# Substitutions in a nanobody against a Methanomicrobiales toxin

The target is a cytotoxic translational repressor from a toxin-antitoxin stability system of Methanomicrobiales. The sequence used here may be one domain of the protein.

Target sequence: MPYTVIWTEKALKNLKKLPRETAARIVAAVERTRANPLDHLHPLRGSPYFKLRVGNYRVILDLRKKAMIVYVIKVGKRENVYDRI

The site lies toward the target's N-terminus, where a strand leads into a helical region that mixes hydrophobic and charged side chains. The binder is a nanobody of 123 residues, numbered sequentially along the chain, without an antibody numbering scheme.

Starting nanobody: QVQLQESGGGLVQAGGSLRLSCAASERISSFRRMGWFRQAPGREREFLAQIIIELDLPYYAESVKDRTTISRDNAKNTVYLEMNNLNADDTGIYFCAATKPLDNLLGPDFDYWGQGTQVTVSS

Structure prediction before any mutation:
């Protein structure tokens, strides 16, 4: 049974600021993780969060295994996305 | 209740174009996604295109992406499908569909469906 992906309000705001093709690639990449999130997501050191790489962008995610939910916390460029985590 | 009404179907010559409209009974901003499907006689319903309403972000089936455009007009509560270079295989009933403001931004499942509009492509 695939996970439910929940996009936070912050993550949606992040997507709205991106070029349309970039946003489309990020949405598709995140939604593809639903079947097997642990196969695609990498733990973020020093944090309970996970990351997913999409080109020069990173997606920060909160994986809730017991609930079968993946929360998308924020999206940003590699050089900025880790600020204030 | 949510109602979706397709219009713009009919008889089209091969090589021509279709331009379909889907009017919603409420503001389309209340939906997460809207999309278009079609069904030819004796075949399963086929996904054509969907648009993430909040992001104005379209996605297309690979088989039709080169000749298909989905768009929306929030003021008219309407989503559109344009498809060019039609052939006989494009004949079928075209359905508009929409989802609740739910968690997934992309996927095959839709909650609300229109009645469909017939498109027939003649040689």
């Amino acid at each position: 049974m695939p996970y439910t992906v929940i996009w936070t309000e912050k993550a949606l705001k992040n997507l709205k600021k991106l070029p349309r093709e970039t946003a489309a690639r990020i949405v598709a990449a995140v939604e593809r993780t639903r079947a097997n999130p642990l196969d695609h997501l990498h733990p973020l050191r020093g944090s309970p969060y996970f990351k997913l790489r999409v080109g020069n962008y990173r997606v920060i995610l909160d994986l809730r295994k017991k609930a079968m939910i993946v929360y998308v916390i924020k999206v940003g460029k590699r050089e900025n996305v880790y600020d204030r985590i | 209740q949510v109602q979706l009404q397709e219009s713009g179907g009919g008889l089209v010559q091969a090589g021509g174009s279709l331009r379909l409209s889907c009017a919603a009974s409420e503001r389309i901003s209340s939906f997460r996604r809207m999309g278009w499907f079609r069904q030819a006689p004796g075949r399963e319903r086929e996904f054509l295109a969907q648009i993430i309403i909040e992001l104005d972000l379209p996605y297309y089936a690979e088989s039709v992406k080169d000749r298909t455009t989905i768009s929306r007009d929030n003021a008219k509560n309407t989503v559109y499908l344009e498809m060019n270079n039609l052939n006989a295989d494009d004949t079928g009933i075209y359905f508009c569909a929409a989802t609740k403001p739910l968690d997934n931004l992309l996927g095959p499942d839709f909650d609300y469906w229109g009645q469909g509009t017939q498109v027939t492509v003649s040689s």

Structures and outcomes alike are computed rather than measured, with each verdict on binding drawn from a predicted interface.

At the start, the nanobody's CDR2 forms salt bridges from E54 to target K16 and from D56 to target R20, while L55, L57 and Y59 rest against the helical surface. In CDR3, L105 and L106 cover a patch that includes target W7, V27 and E31. Each variant makes one substitution in the template, the best design so far, and is compared with it.

## 1. L105V

L105V, in CDR3, is computed to be unfavorable, so the starting design remains the template. Leucine lies against target W7, L12 and V27, and its backbone forms a hydrogen bond with target E31. Valine keeps none of this and only grazes target I6 and Y71. It is still hydrophobic, but it is shorter and branches next to the backbone, so it probably cannot reach the same patch.

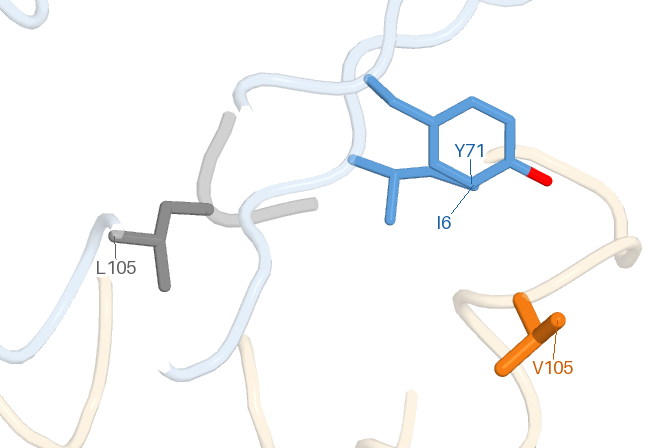
L105V near target I6 and Y71, with the old binder overlaid on the new pose, the old side chain in gray, the new one in orange and target residues in blue. Here and below, any dashes link polar atoms that lie close in one sampled model; the text follows the consensus of the predictions, so the two can differ.

## 2. L105R

With L105R, the nanobody is far less likely to bind, by the model, and the substitution is dropped. The variant cannot be placed reliably on the target, so there are no new contacts to interpret. A plausible reason is that a charged group is costly to bury among target W7, L12 and V27, even with the acidic E31 nearby.

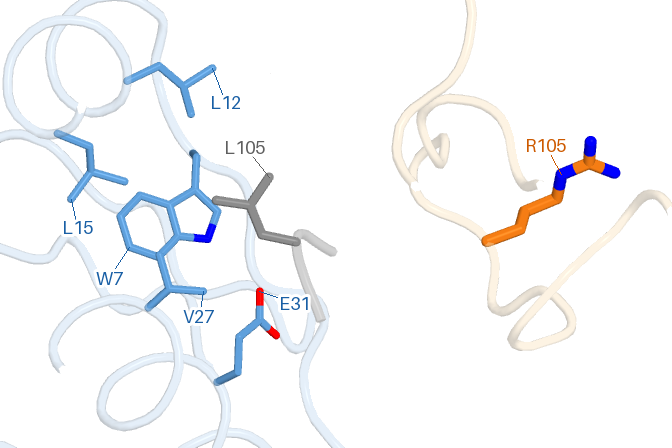
L105R overlaid on the earlier design's pose, with target W7, L12, L15, V27 and E31.

## 3. P58T

The modelled interaction gets much weaker with P58T in CDR2, and proline stays. It makes only glancing contact with target R20, yet the threonine variant has no dependable predicted pose. Direct contacts do not explain this. Proline restricts the backbone, so it may hold the loop in a shape that presents its neighbors to the target.

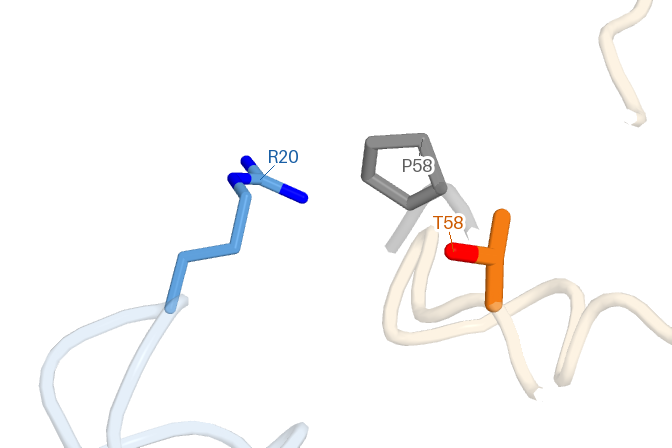
P58T beside target R20.

## 4. D103I

D103I, in CDR3, is computed to be favorable and becomes the template. Aspartate only brushes target I6, and isoleucine is similarly light in its contact with T4, V5 and I6. The clearer change is next door: nanobody N104 gains a backbone-to-backbone hydrogen bond with target V5, and both packs against and hydrogen-bonds to target R34. Replacing a charge with a hydrophobic residue that favors extended backbones may help the loop settle along the target's strand.

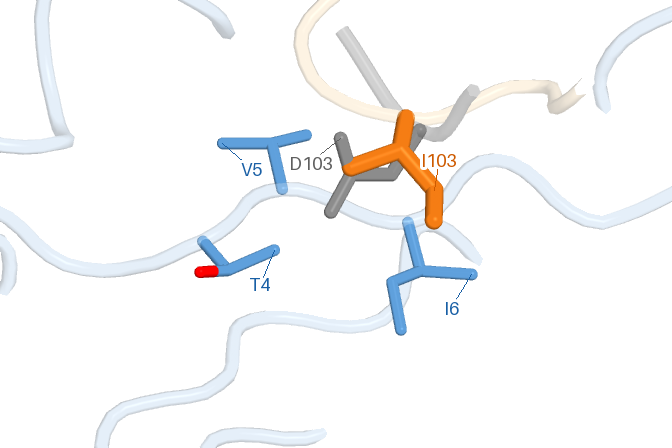
D103I beside target T4, V5 and I6.

## 5. R32K

R32K, in CDR1, makes the nanobody more likely to bind, by the model, and is carried forward with I103. Both arginine and lysine form a salt bridge with target E9, so the contacts do not account for the gain. Lysine's smaller charged tip may be easier to accommodate here.

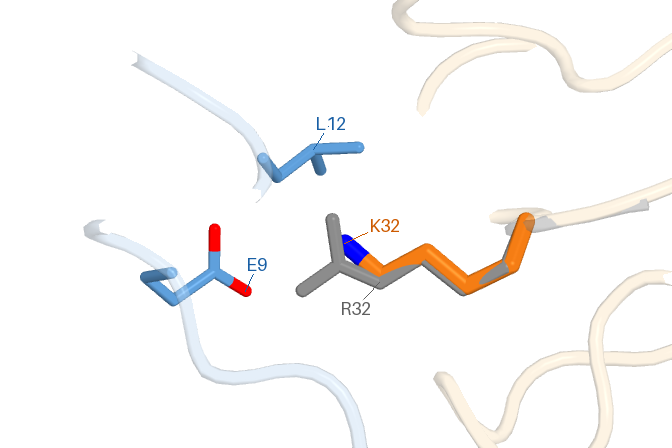
R32K with target E9 and L12.

## 6. L57V

With L57V in CDR2, the modelled interaction gets stronger, and the template now carries K32, V57 and I103. Leucine packs against target R20, A23 and A24, whereas valine keeps only R20 and A24. Losing a contact is therefore not necessarily a cost. A compact side chain may let the loop sit more comfortably against the helix.

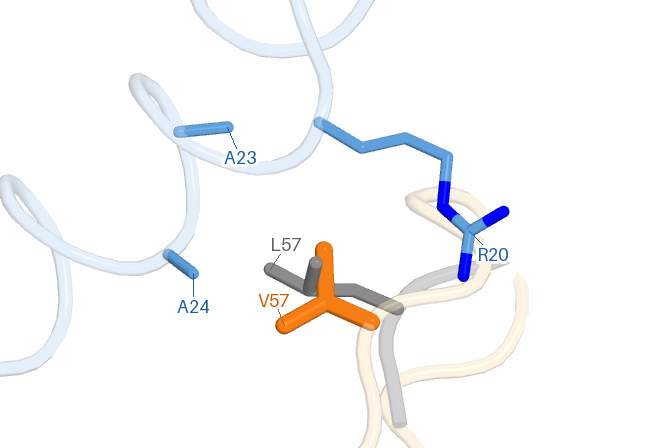
L57V with target R20, A23 and A24.

## 7. L105F

L105F is computed to be strongly unfavorable and is not kept. In the current template, L105 packs against target W7 and makes its backbone hydrogen bond to E31. Phenylalanine preserves both and also reaches target L12 and V27, so the contacts alone would suggest a gain. The rigid ring may fit awkwardly despite touching more. Together with valine and arginine, it suggests that this position depends on shape as well as hydrophobicity.

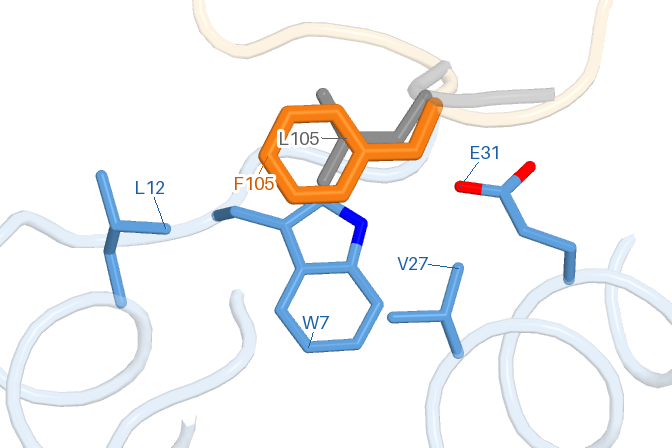
L105F among target W7, L12, V27 and E31.

## 8. K32R

Restoring arginine with K32R makes the modelled interaction much weaker, so lysine stays. Arginine retains the salt bridge to target E9, adds a hydrogen bond to the backbone of W7 and packs against L12. However, the whole pose shifts. Nanobody Y59 loses its hold on target A24 and V27, and nanobody R33 comes close to the like-charged target R34. New contacts from nanobody Q50 to target E31 and from I52 to target W7 apparently do not compensate. The preference for lysine agrees with variant 5, now in a template containing V57.

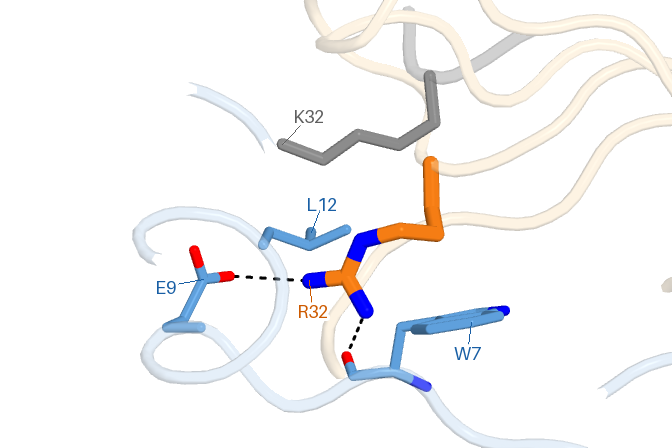
K32R with target W7, E9 and L12.

## 9. D56K

By the model, D56K in CDR2 leaves the nanobody far less likely to bind, and the template is unchanged. Aspartate engages target R20 through a salt bridge, packing and a hydrogen bond from its own backbone. Lysine loses all three and puts a positive charge near the arginine. Turning attraction into repulsion is the likely cause, and the packing that nanobody E54 gains against target K16 does not offset it.

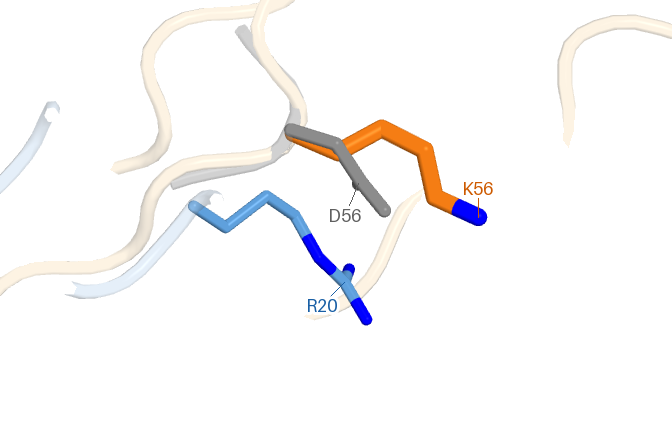
D56K beside target R20.

## 10. L106R

L106R, in CDR3, is computed to be very unfavorable and is set aside. Leucine covers target V27, A28 and E31, while arginine finds no consistent partner. The pose shifts, breaking the salt bridge from nanobody K32 to target E9 and the hydrogen bond from Y59 to target A24. One might expect arginine to pair with E31, but this position seems to need a nonpolar side chain lying on the helix.

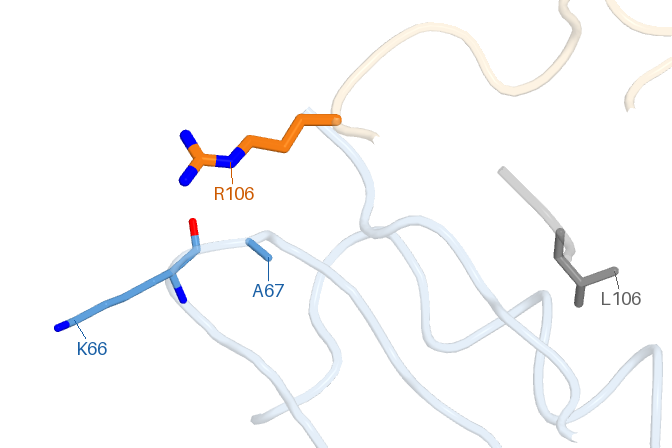
L106R with the old binder overlaid on the new pose, showing target K66 and A67.

## 11. L55Q

The modelled interaction weakens sharply with L55Q in CDR2, so leucine is retained. It nestles against target L12, L15 and K16, where the lysine's hydrocarbon stem can extend the nonpolar surface of the two leucines. The glutamine variant yields no trustworthy pose. Glutamine is similar in size, which suggests that its polar amide is what suits this patch poorly.

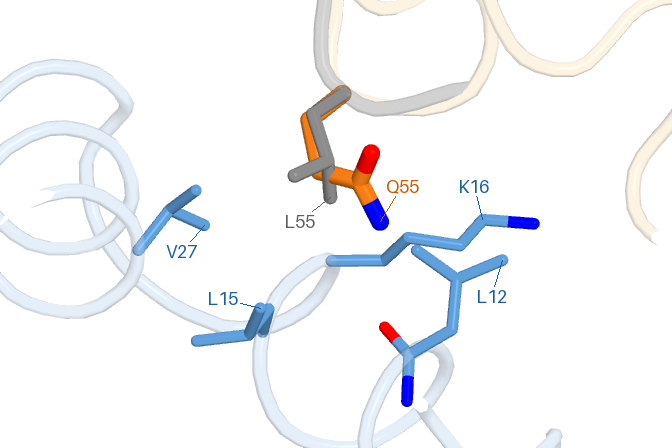
L55Q overlaid on the earlier design's pose, with target L12, L15, K16 and V27.

## 12. L102S

L102S, in CDR3, makes binding much less likely in the model and is discarded. Leucine forms a backbone-to-backbone hydrogen bond with target W7 and packs against W7, E9 and L12. Serine holds no lasting contact, and the nanobody moves to a pose in which Y59 leaves target A24 and V27. Serine could in principle make the same backbone bond, so leucine's packing probably helps keep that bond in place.

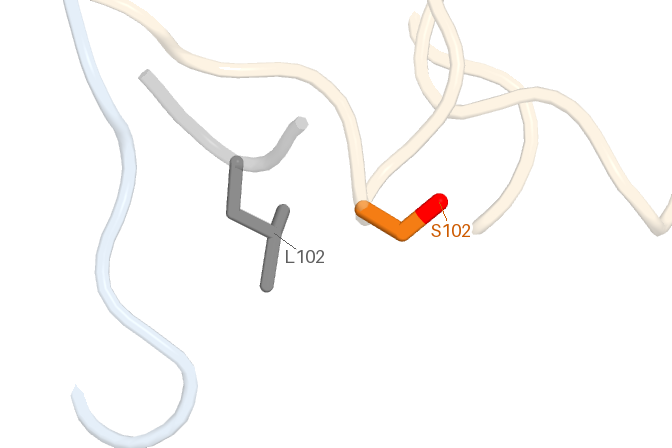
L102S with the old binder overlaid on the new pose, where no target residue is near enough to be drawn.

## 13. K32E

The charge reversal K32E is computed to be highly unfavorable, and the template keeps lysine. The salt bridge to target E9 disappears, and glutamate merely skims target V5 and W7. The pose shifts too, bringing nanobody R33 near target R34 and costing Y59 its hydrogen bond to target A24. Repulsion from E9 is a reasonable explanation, although the arginine results show that positive charge is only part of what this position favors.

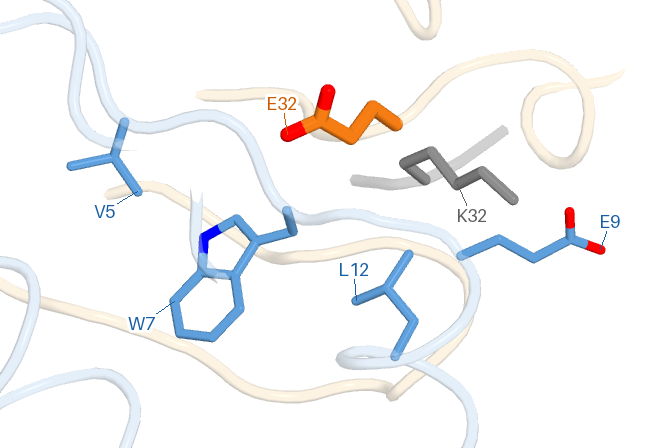
K32E with target V5, W7, E9 and L12.

## 14. L102F

With L102F, the modelled interaction becomes far weaker, and leucine stays. Phenylalanine keeps the backbone hydrogen bond to target W7 and the packing against W7 and L12, but loses contact with E9. The salt bridge from nanobody K32 to target E9 also goes. The ring may disturb that neighboring pair. With both serine and phenylalanine faring poorly, a medium-sized aliphatic residue appears to fit best.

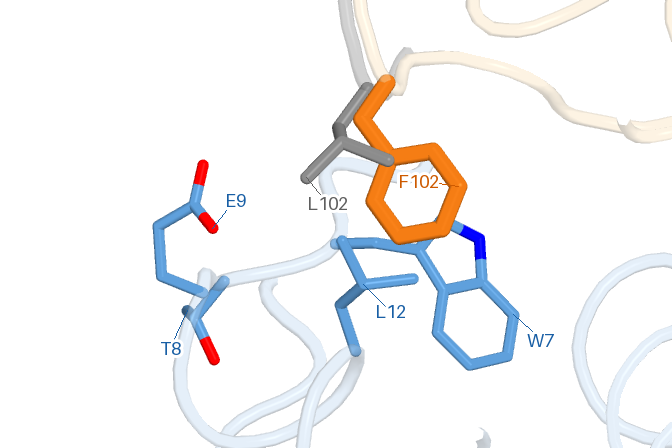
L102F with target W7, T8, E9 and L12.

## 15. L105K

L105K leaves the nanobody much less likely to bind, by the model, and is not adopted. Leucine's packing on target W7 and backbone bond to E31 give way to faint contacts with target I6, I69 and Y71. The pose shifts, and nanobody Y59 again loses target A24 and V27. As with arginine, a long charged side chain seems a poor match for the hydrophobic surface that leucine occupies.

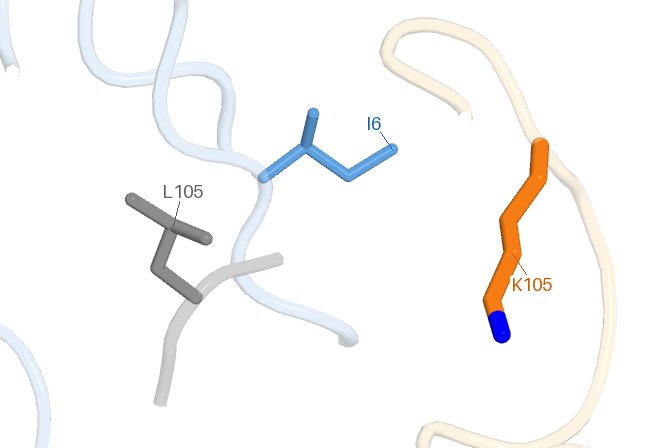
L105K near target I6, with the old binder overlaid on the new pose.

## 16. V57F

V57F is computed to be unfavorable by a wide margin, so valine remains. Phenylalanine keeps the packing against target R20 and A24 and adds E21, but nanobody Y59 loses its contact with target V27. The bulky ring may prop the loop away from the helix. This fits the trend at position 57, where valine is preferred to both larger residues tried.

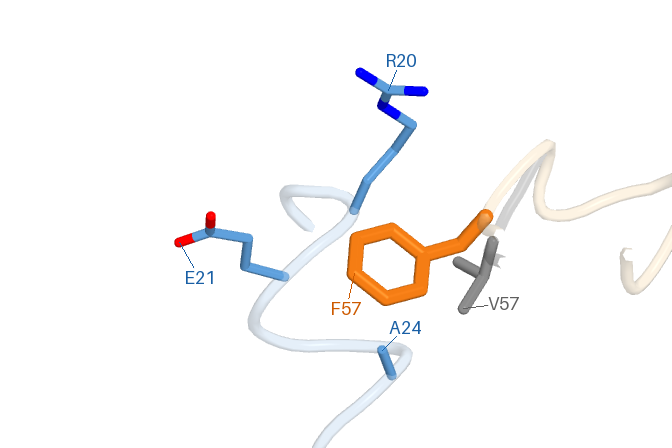
V57F with target R20, E21 and A24.

## 17. Y59L

The modelled interaction gets much weaker with Y59L in CDR2, and tyrosine is kept. It packs against target A24 and V27 and forms a hydrogen bond to the backbone of A24. Leucine, which is shorter and has no hydroxyl, maintains no contact with the target. Both reach and hydrogen bonding probably matter, although this variant cannot separate them.

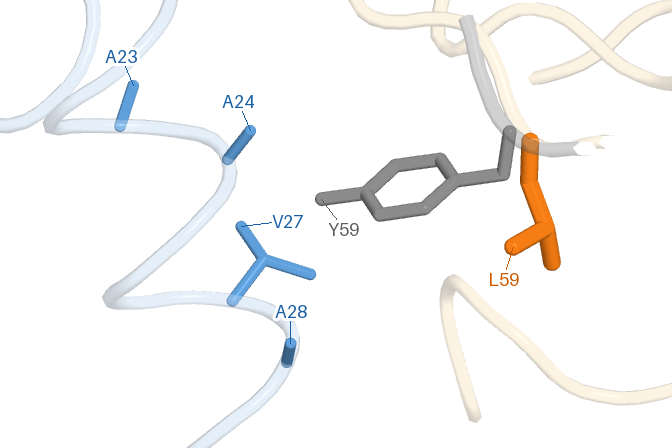
Y59L with target A23, A24, V27 and A28.

## The resulting design and what the target favors

The best design overall is variant 6, which combines D103I, R32K and L57V. It is predicted to be far more likely to bind than the starting nanobody, and its interface is modelled with confidence.

Final nanobody: QVQLQESGGGLVQAGGSLRLSCAASERISSFKRMGWFRQAPGREREFLAQIIIELDVPYYAESVKDRTTISRDNAKNTVYLEMNNLNADDTGIYFCAATKPLINLLGPDFDYWGQGTQVTVSS

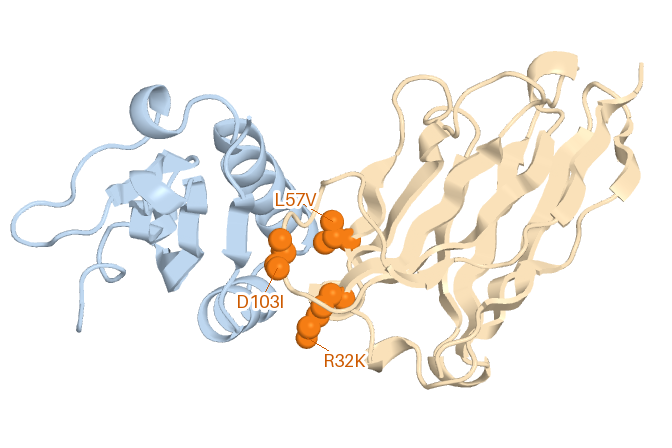
The final complex, with the target in pale blue, the nanobody in pale orange and the side chains that differ from the start as orange spheres.

The predictions favor a hydrophobic center built from nanobody leucines: L55 against target L12, L15 and K16, L102 and L105 against target W7, and L106 against target V27, A28 and E31. Around it, they favor complementary charges, with lysine at 32 facing target E9 and aspartate at 56 facing target R20.

In CDR2, the model prefers a compact valine at 57, proline at 58 and a tyrosine at 59 that reaches the backbone of target A24. In CDR3, it prefers isoleucine to aspartate at 103, alongside backbone hydrogen bonds from nanobody L102 and N104 to target W7 and V5.

The predictions argue against polar or charged replacements for the central leucines, charge reversals at 32 or 56, arginine at 32, valine at 105, and phenylalanine at 57, 102 or 105. Extra contacts at one position are a poor guide on this target, where the model favors side chains that fit while leaving the neighboring interactions intact.